Mutating a minibinder against a MarR family regulator

The target is a MarR family winged helix-turn-helix transcriptional regulator from Streptomycetaceae.

Target sequence: MPASPCDLNVTQFIDVVEEFNRFYIRLPRRRNHAFSTLSVLDTLACADRPKRLTELIAGEQLSQPGLTQLVKRLERDGLVERARDPRDGRAVLVHITQKGRNIGESCRGERAEQLTPLIALLTPEERRAIAGALPALRRLTRLGRDGAGAAGGPSGYVERTGEQAPRGRVCGAHGRHPARAPEGAPTPTQ

Starting binder sequence: MLTLKEFKEKMEKASEEILAEYPEDEQEDHVENVGMYSKFYYGMGMSFDEALEEVNEILRERLAAR

Predicted complex (target, then binder):
């Protein structure tokens, strides 16, 4: 397929995303929560209703035993609550607590504190370019998740997309599609 | 050639000394994050030695920033 001369250079895109992710992983933090903890809390905070444990498993990159252990830990710490699904007594619903919301917001606020001064050093044109790219990046993530591949790194591009209906863990929906395919290990070329 | 599982297990073992310097109530979160770093670096095709250097730098920086 011929490439458009003004379109996206895929090799450059890969290089920049990987470079950005390595930078993002190393941002300083006052409190280090597991990425999976923050991912689950963000997913639940986005939902208008509790989510089934099986829906969380499908949407996360964790094994079923790993997610079950995480949810028990979060419940012990008061960040979530488990309840029986009234429609199906064998199903477990997971509710975020106010404490869980506060921790998720605090961690997001800390990341904003780290990034805001750096963003302020960009030109206005650079900021506009990044802002304009955000919906496309979100769409790319959804397309990869729905098709055959999954995005999903520790940096959490997947974690920031909380509104799409097709990813099976959208806020408010149940009984929808499975959320994710496993992450790929693409070429680190350049 | 290491599988992802072997790569992650080797990484966790190689980072044990730094991980042990964290308070016990923080270690589990750091261990889980080492697993996520390993998955990322493995997917990039990074060698184990390069990935270990990256992981250890992250762990040292965060320990010092406490």
């Amino acid at each position: 397929m011929p490439a458009s001369p003004c379109d996206l250079n895929v090799t450059q895109f890969i290089d920049v995303v990987e470079e950005f992710n390595r930078f993002y992983i190393r941002l300083p933090r006052r409190r280090n929560h597991a990425f999976s903890t923050l991912s689950v809390l963000d997913t639940l905070a986005c939902a208008d209703r509790p989510k089934r444990l099986t829906e969380l498993i499908a949407g996360e990159q964790l094994s079923q035993p790993g997610l079950t252990q995480l949810v028990k830990r979060l419940e012990r710490d008061g960040l979530v609550e488990r309840a029986r699904d009234p429609r199906d007594g064998r199903a477990v619903l997971v509710h975020i607590t106010q404490k869980g919301r506060n921790i998720g917001e605090s961690c997001r606020g800390e990341r904003a504190e780290q990034l805001t001064p750096l963003i302020a050093l960009l030109t206005p044109e650079e900021r506009r370019a990044i802002a304009g790219a955000l919906p496309a990046l979100r769409r790319l993530t959804r397309l990869g998740r729905d098709g055959a591949g999954a995005a999903g790194g520790p940096s959490g591009y997947v974690e920031r997309t909380g509104e799409q209906a097709p990813r099976g863990r959208v806020c408010g929906a149940h009984g929808r599609h499975p959320a994710r395919a496993p992450e790929g290990a693409p070429t680190p070329t350049q | 050639m290491l599988t992802l599982k072997e790569f992650k297990e080797k990484m966790e073992k190689a980072s044990e000394e730094i991980l042990a310097e964290y308070p016990e109530d923080e270690q589990e979160d750091h261990v889980e994050n080492v697993g996520m770093y390993s998955k990322f670096y493995y997917g990039m095709g990074m060698s184990f030695d390069e990935a270990l250097e990256e992981v250890n730098e992250i762990l040292r920086e965060r320990l010092a920033a406490r």

Every effect described rests on how a modelled interface is rated, so structures and outcomes alike are computed rather than measured.

What happens when the starting binder takes L19I in helix 1 and M36A in helix 2?

Prediction: The pair is expected to enhance affinity, and this design becomes the reference on which the next step builds. Position 19 has no steady target contact, and A36 rests against target F35 as methionine does. The pose shifts, but the contacts do not explain the gain.

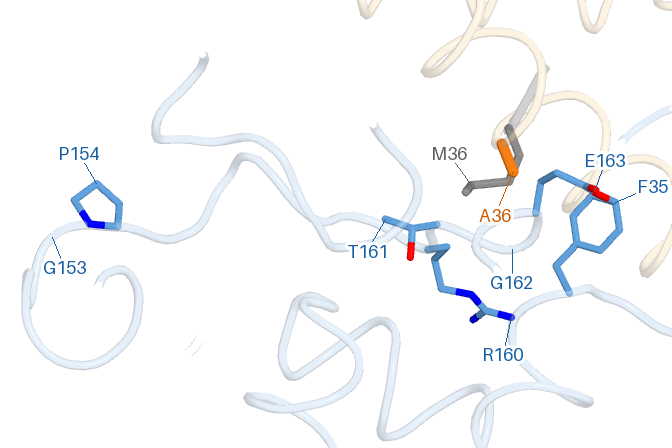
M36A near target F35, with the old side chain gray, the new one orange and target residues blue. In every panel, a dashed line is a polar contact in that particular model; the text follows the consensus of the predictions, so the two can differ.

How does the binder fare with K8S in helix 1 and E57K in helix 3?

Prediction: It is predicted to bind more weakly, so the reference stands. Position 8 lies outside the interface. E57K replaces a salt bridge to target R26 with two neighboring positive charges, a likely source of repulsion.

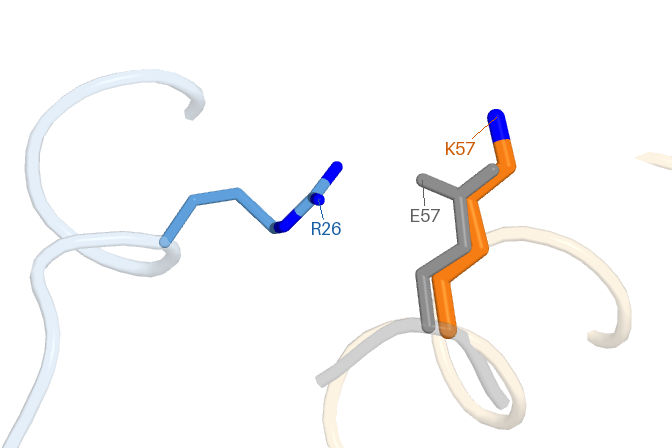
E57K beside target R26.

What does R62N, in helix 3, do alone?

Prediction: It comes out ahead in the prediction and is kept. Arginine hydrogen-bonds to the backbone of target I25 and L27 but sits near positively charged target R29. Asparagine instead bonds to target N32 and the R29 backbone, probably relieving repulsion. In the shifted pose, binder Y41 and I58 also meet target I25.

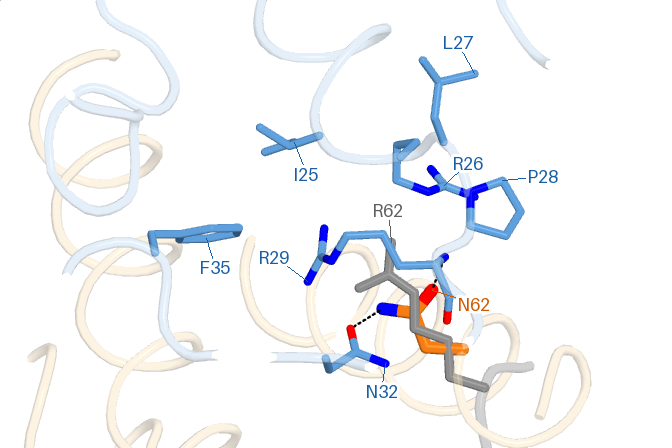
R62N among target I25, L27, R29 and N32.

What follows from M44Y in helix 2 with A65L in helix 3?

Prediction: This variant is expected to be a much weaker binder and is dropped. Y44 retains contact with target E18 and R22, adding a bond to the E18 backbone, while L65 presses against target P28, R29 and R30, which alanine only grazes. However, binder Y41 and I58 lose target I25, so the added bulk may disturb packing elsewhere.

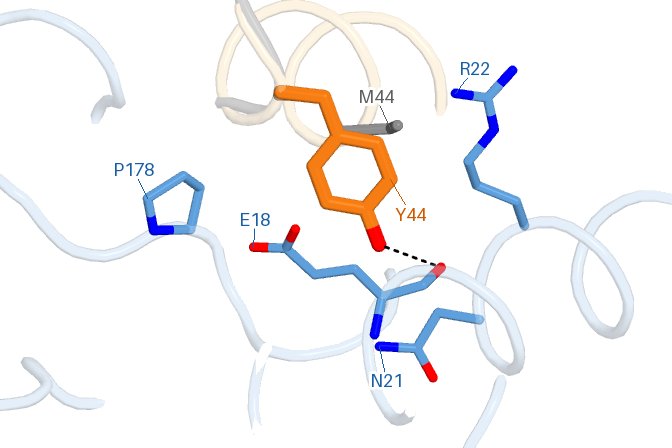
M44Y near target E18 and R22, with the old binder laid onto the new pose.

Suppose helix 2 receives F40H and Y41I. What results?

Prediction: The design falls far behind in the prediction, and neither mutation stays. In the reference, F40 lies against target E18, N21, R22 and I25, and Y41 also touches I25. The variant cannot be placed reliably, so disrupted aromatic packing is only an inference.

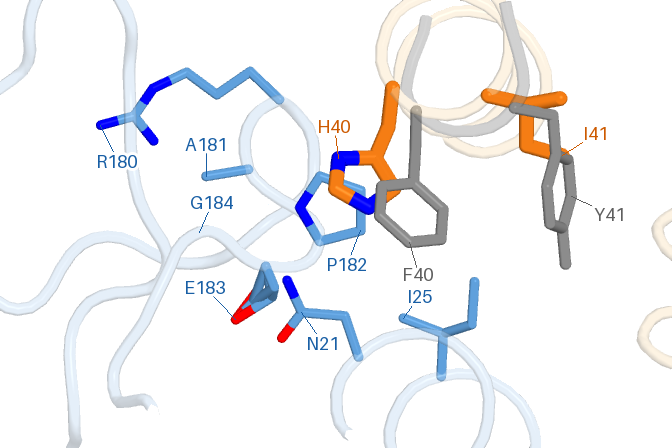
F40H and Y41I overlaid on the reference pose, near target N21 and I25.

Where do A36V in helix 2 and E54D in helix 3 leave the design?

Prediction: Predicted affinity is about the same, and the reference is unchanged. Valine still meets target F35, and aspartate preserves the salt bridges to target R22 and R26. Conserving this chemistry may be enough, even though the pose shifts and binder E61 loses its bridge to R26.

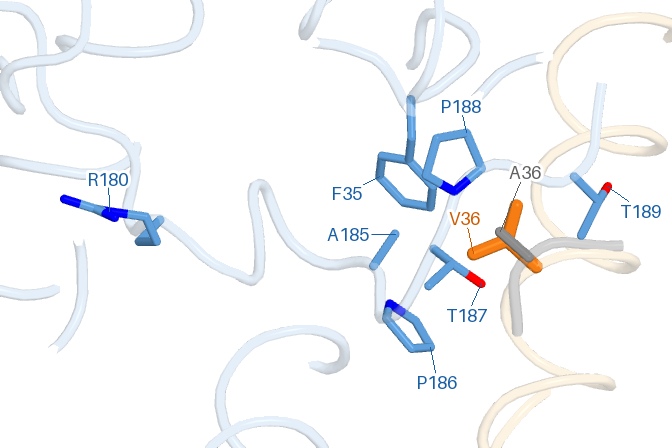
A36V beside target F35.

What is the effect of F40L by itself?

Prediction: It is expected to reduce affinity sharply, so F40 stays. Leucine reaches target N21 but gives up E18, R22 and I25, and in the altered pose binder N62 loses its bond to target N32. The broad ring apparently covers a surface that leucine cannot, although both are hydrophobic.

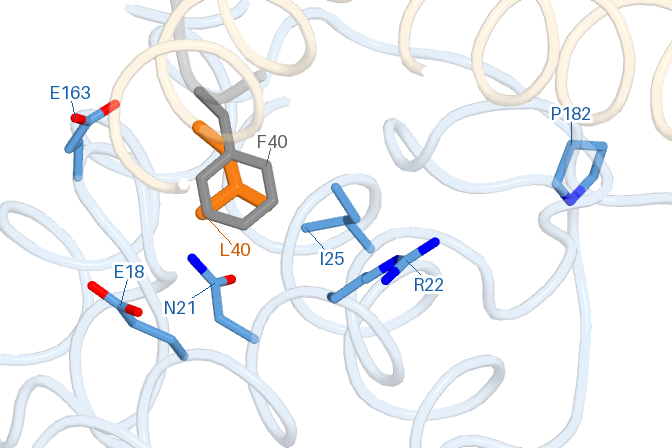
F40L with target E18, N21, R22 and I25.

How do D29G in helix 2 and N62D act together?

Prediction: The variant is predicted to bind far worse and is set aside. In the reference, D29 touches target H33 and A34, while N62 bonds to target R29 and N32. No dependable pose emerges for comparison. Glycine may loosen the helix, and aspartate lacks asparagine's side-chain hydrogen-bond donor.

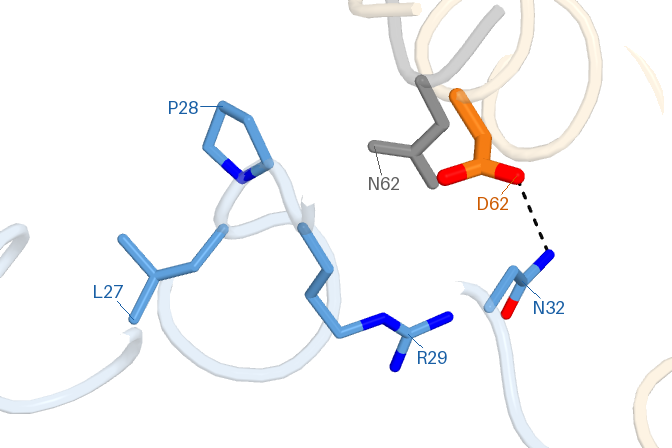
N62D near target R29 and N32.

What about N56M in helix 3?

Prediction: This step comes out roughly level in the prediction and is not carried forward. Neither side chain makes lasting contact with the target, which fits the result.

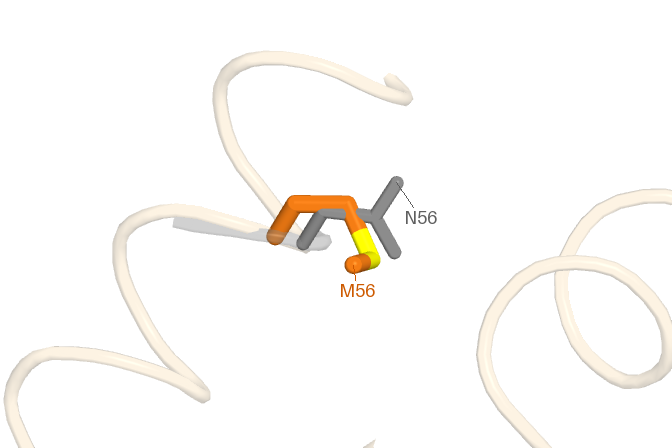
N56M, with no target residue close enough to draw.

What happens when N62Q lengthens the amide side chain?

Prediction: The design is expected to be a weaker binder, so N62 remains. Glutamine keeps a hydrogen bond to target N32 but loses the one to the target R29 backbone. The pose moves, adding contacts with target R31 and R76 while separating binder Y41 from target I25. Asparagine's shorter reach seems to suit this target loop.

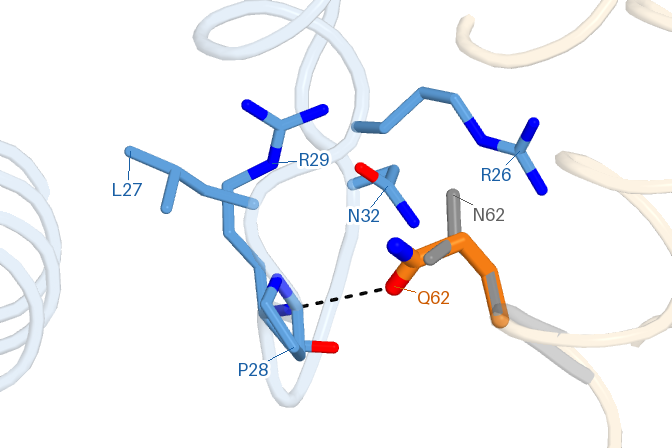
N62Q near target R29 and N32, with the old binder laid onto the new pose.

How does Y22F, in a binder loop, combine with H30V in helix 2?

Prediction: The variant is predicted to bind more tightly and becomes the reference. F22 gains a contact with target N32, and V30 maintains histidine's contact there. Binder E26 now hydrogen-bonds to that residue's side chain and backbone. A closer fit around N32 may outweigh losses such as the salt bridge from binder E28 to target R73, though neither mutation can be credited alone.

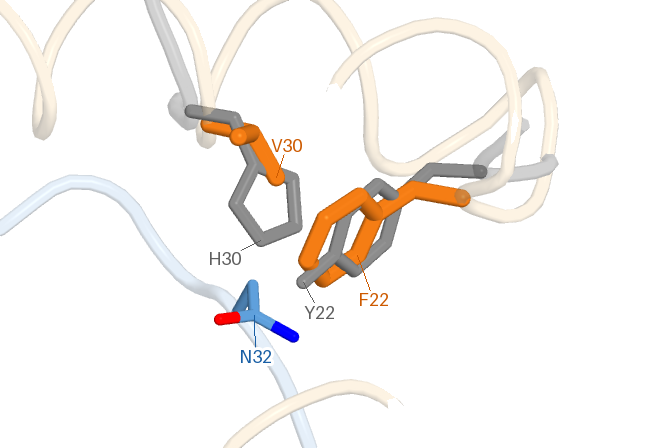
H30V and Y22F around target N32.

What do E26P and V30M, both in helix 2, bring?

Prediction: They are expected to reduce affinity greatly and are discarded. Proline cannot reproduce E26's salt bridge to target R31 or its hydrogen bonds to target N32, and methionine may crowd N32 where valine fits. These reasons are tentative because the variant's placement is uncertain.

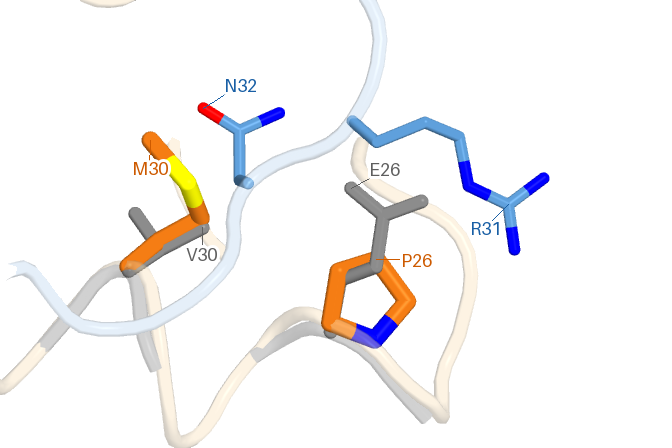
E26P and V30M overlaid on the reference pose, beside target R31 and N32.

How does a step pairing V30T with E54F turn out?

Prediction: It comes out far behind in the prediction, leaving the reference in place. T30 hydrogen-bonds to target N32, but binder E26 loses a bond there. F54 only brushes target R26, forfeiting the salt bridges to R22 and R26. Since aspartate is tolerated at position 54, losing the charge is a plausible cause.

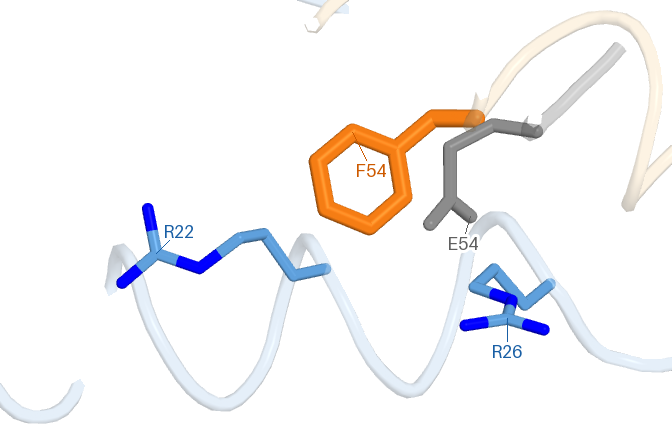
E54F beside target R22 and R26.

What comes of D29A in helix 2 with E61N in helix 3?

Prediction: The design is predicted to bind better, and both mutations join the reference. A29 keeps the contacts with target H33 and A34, while N61 trades a salt bridge with target R26 for packing against P28 as the pose shifts. Alanine's preference for helices may help, but the contacts offer no clear explanation.

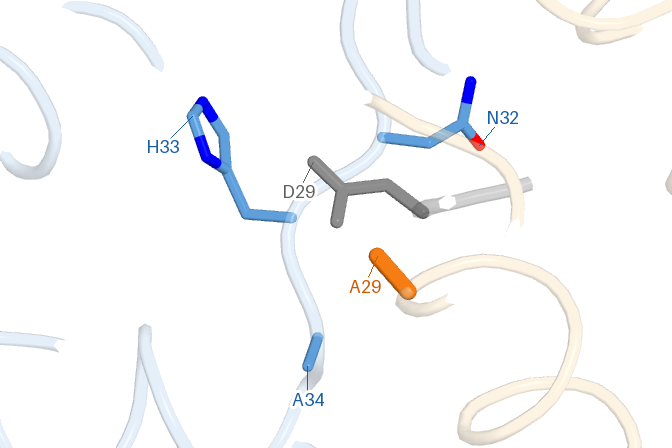
D29A near target N32, H33 and A34.

What if L4F in helix 1 accompanies Y37F in helix 2?

Prediction: A much weaker binder is expected, and neither mutation is kept. In the reference, L4 has no steady target contact, while Y37 lies against target I25 and F35. The variant has no trustworthy pose, leaving it unclear whether the missing hydroxyl or the added bulk is responsible.

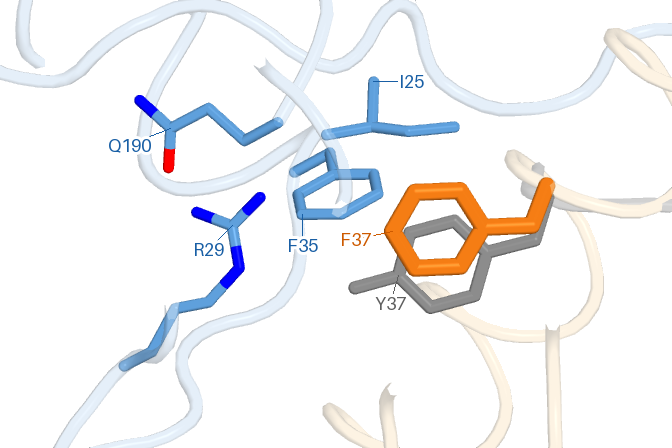
Y37F overlaid on the reference pose, near target I25, R29 and F35.

And if L4F instead accompanies I58G in helix 3?

Prediction: This pair is predicted to bind more weakly, so the reference holds. F4 stays outside the interface, while glycine nearly abolishes isoleucine's contact with target R26, and the pose shifts. Lost packing or a more flexible helix could be the cause, though L4F may contribute.

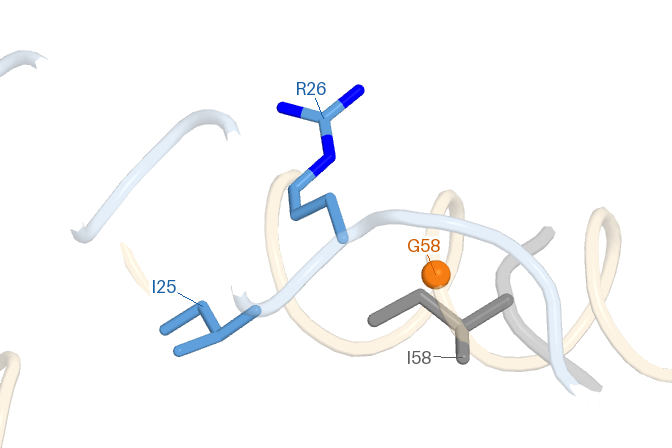
I58G beside target I25 and R26.

The best design overall carries L19I, Y22F, D29A, H30V, M36A, E61N and R62N. It is predicted to bind far better than the starting binder, with a confidently modelled interface.

Final binder sequence: MLTLKEFKEKMEKASEEIIAEFPEDEQEAVVENVGAYSKFYYGMGMSFDEALEEVNEILRNNLAAR

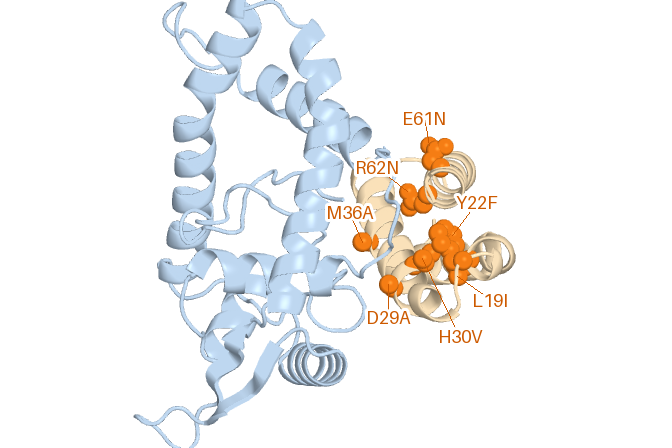
The final complex, with the target pale blue, the binder pale orange and side chains that differ from the start as orange spheres.

The predictions favor a binder whose helix 2 covers target I25 and F35, using aromatic side chains at 37, 40 and 41 and a small one at 36, while N33 bonds to the backbone of target H33 and F35. Among these, F40 has the most direct support. On helix 3, they favor acidic residues at 54, facing target R22 and R26, and at 57, facing R26, with I58 packed alongside. The target loop around N32 is best met by asparagine at binder position 62, together with F22, E26 and V30.

The changes to avoid most clearly are leucine at 40 and arginine or glutamine at 62. With less certainty, because the mutations come in pairs, the predictions also disfavor positive charge at 57, loss of the acid at 54 or the hydroxyl at 37, extra bulk at 44 and 65, and glycine or proline in the contacting helices.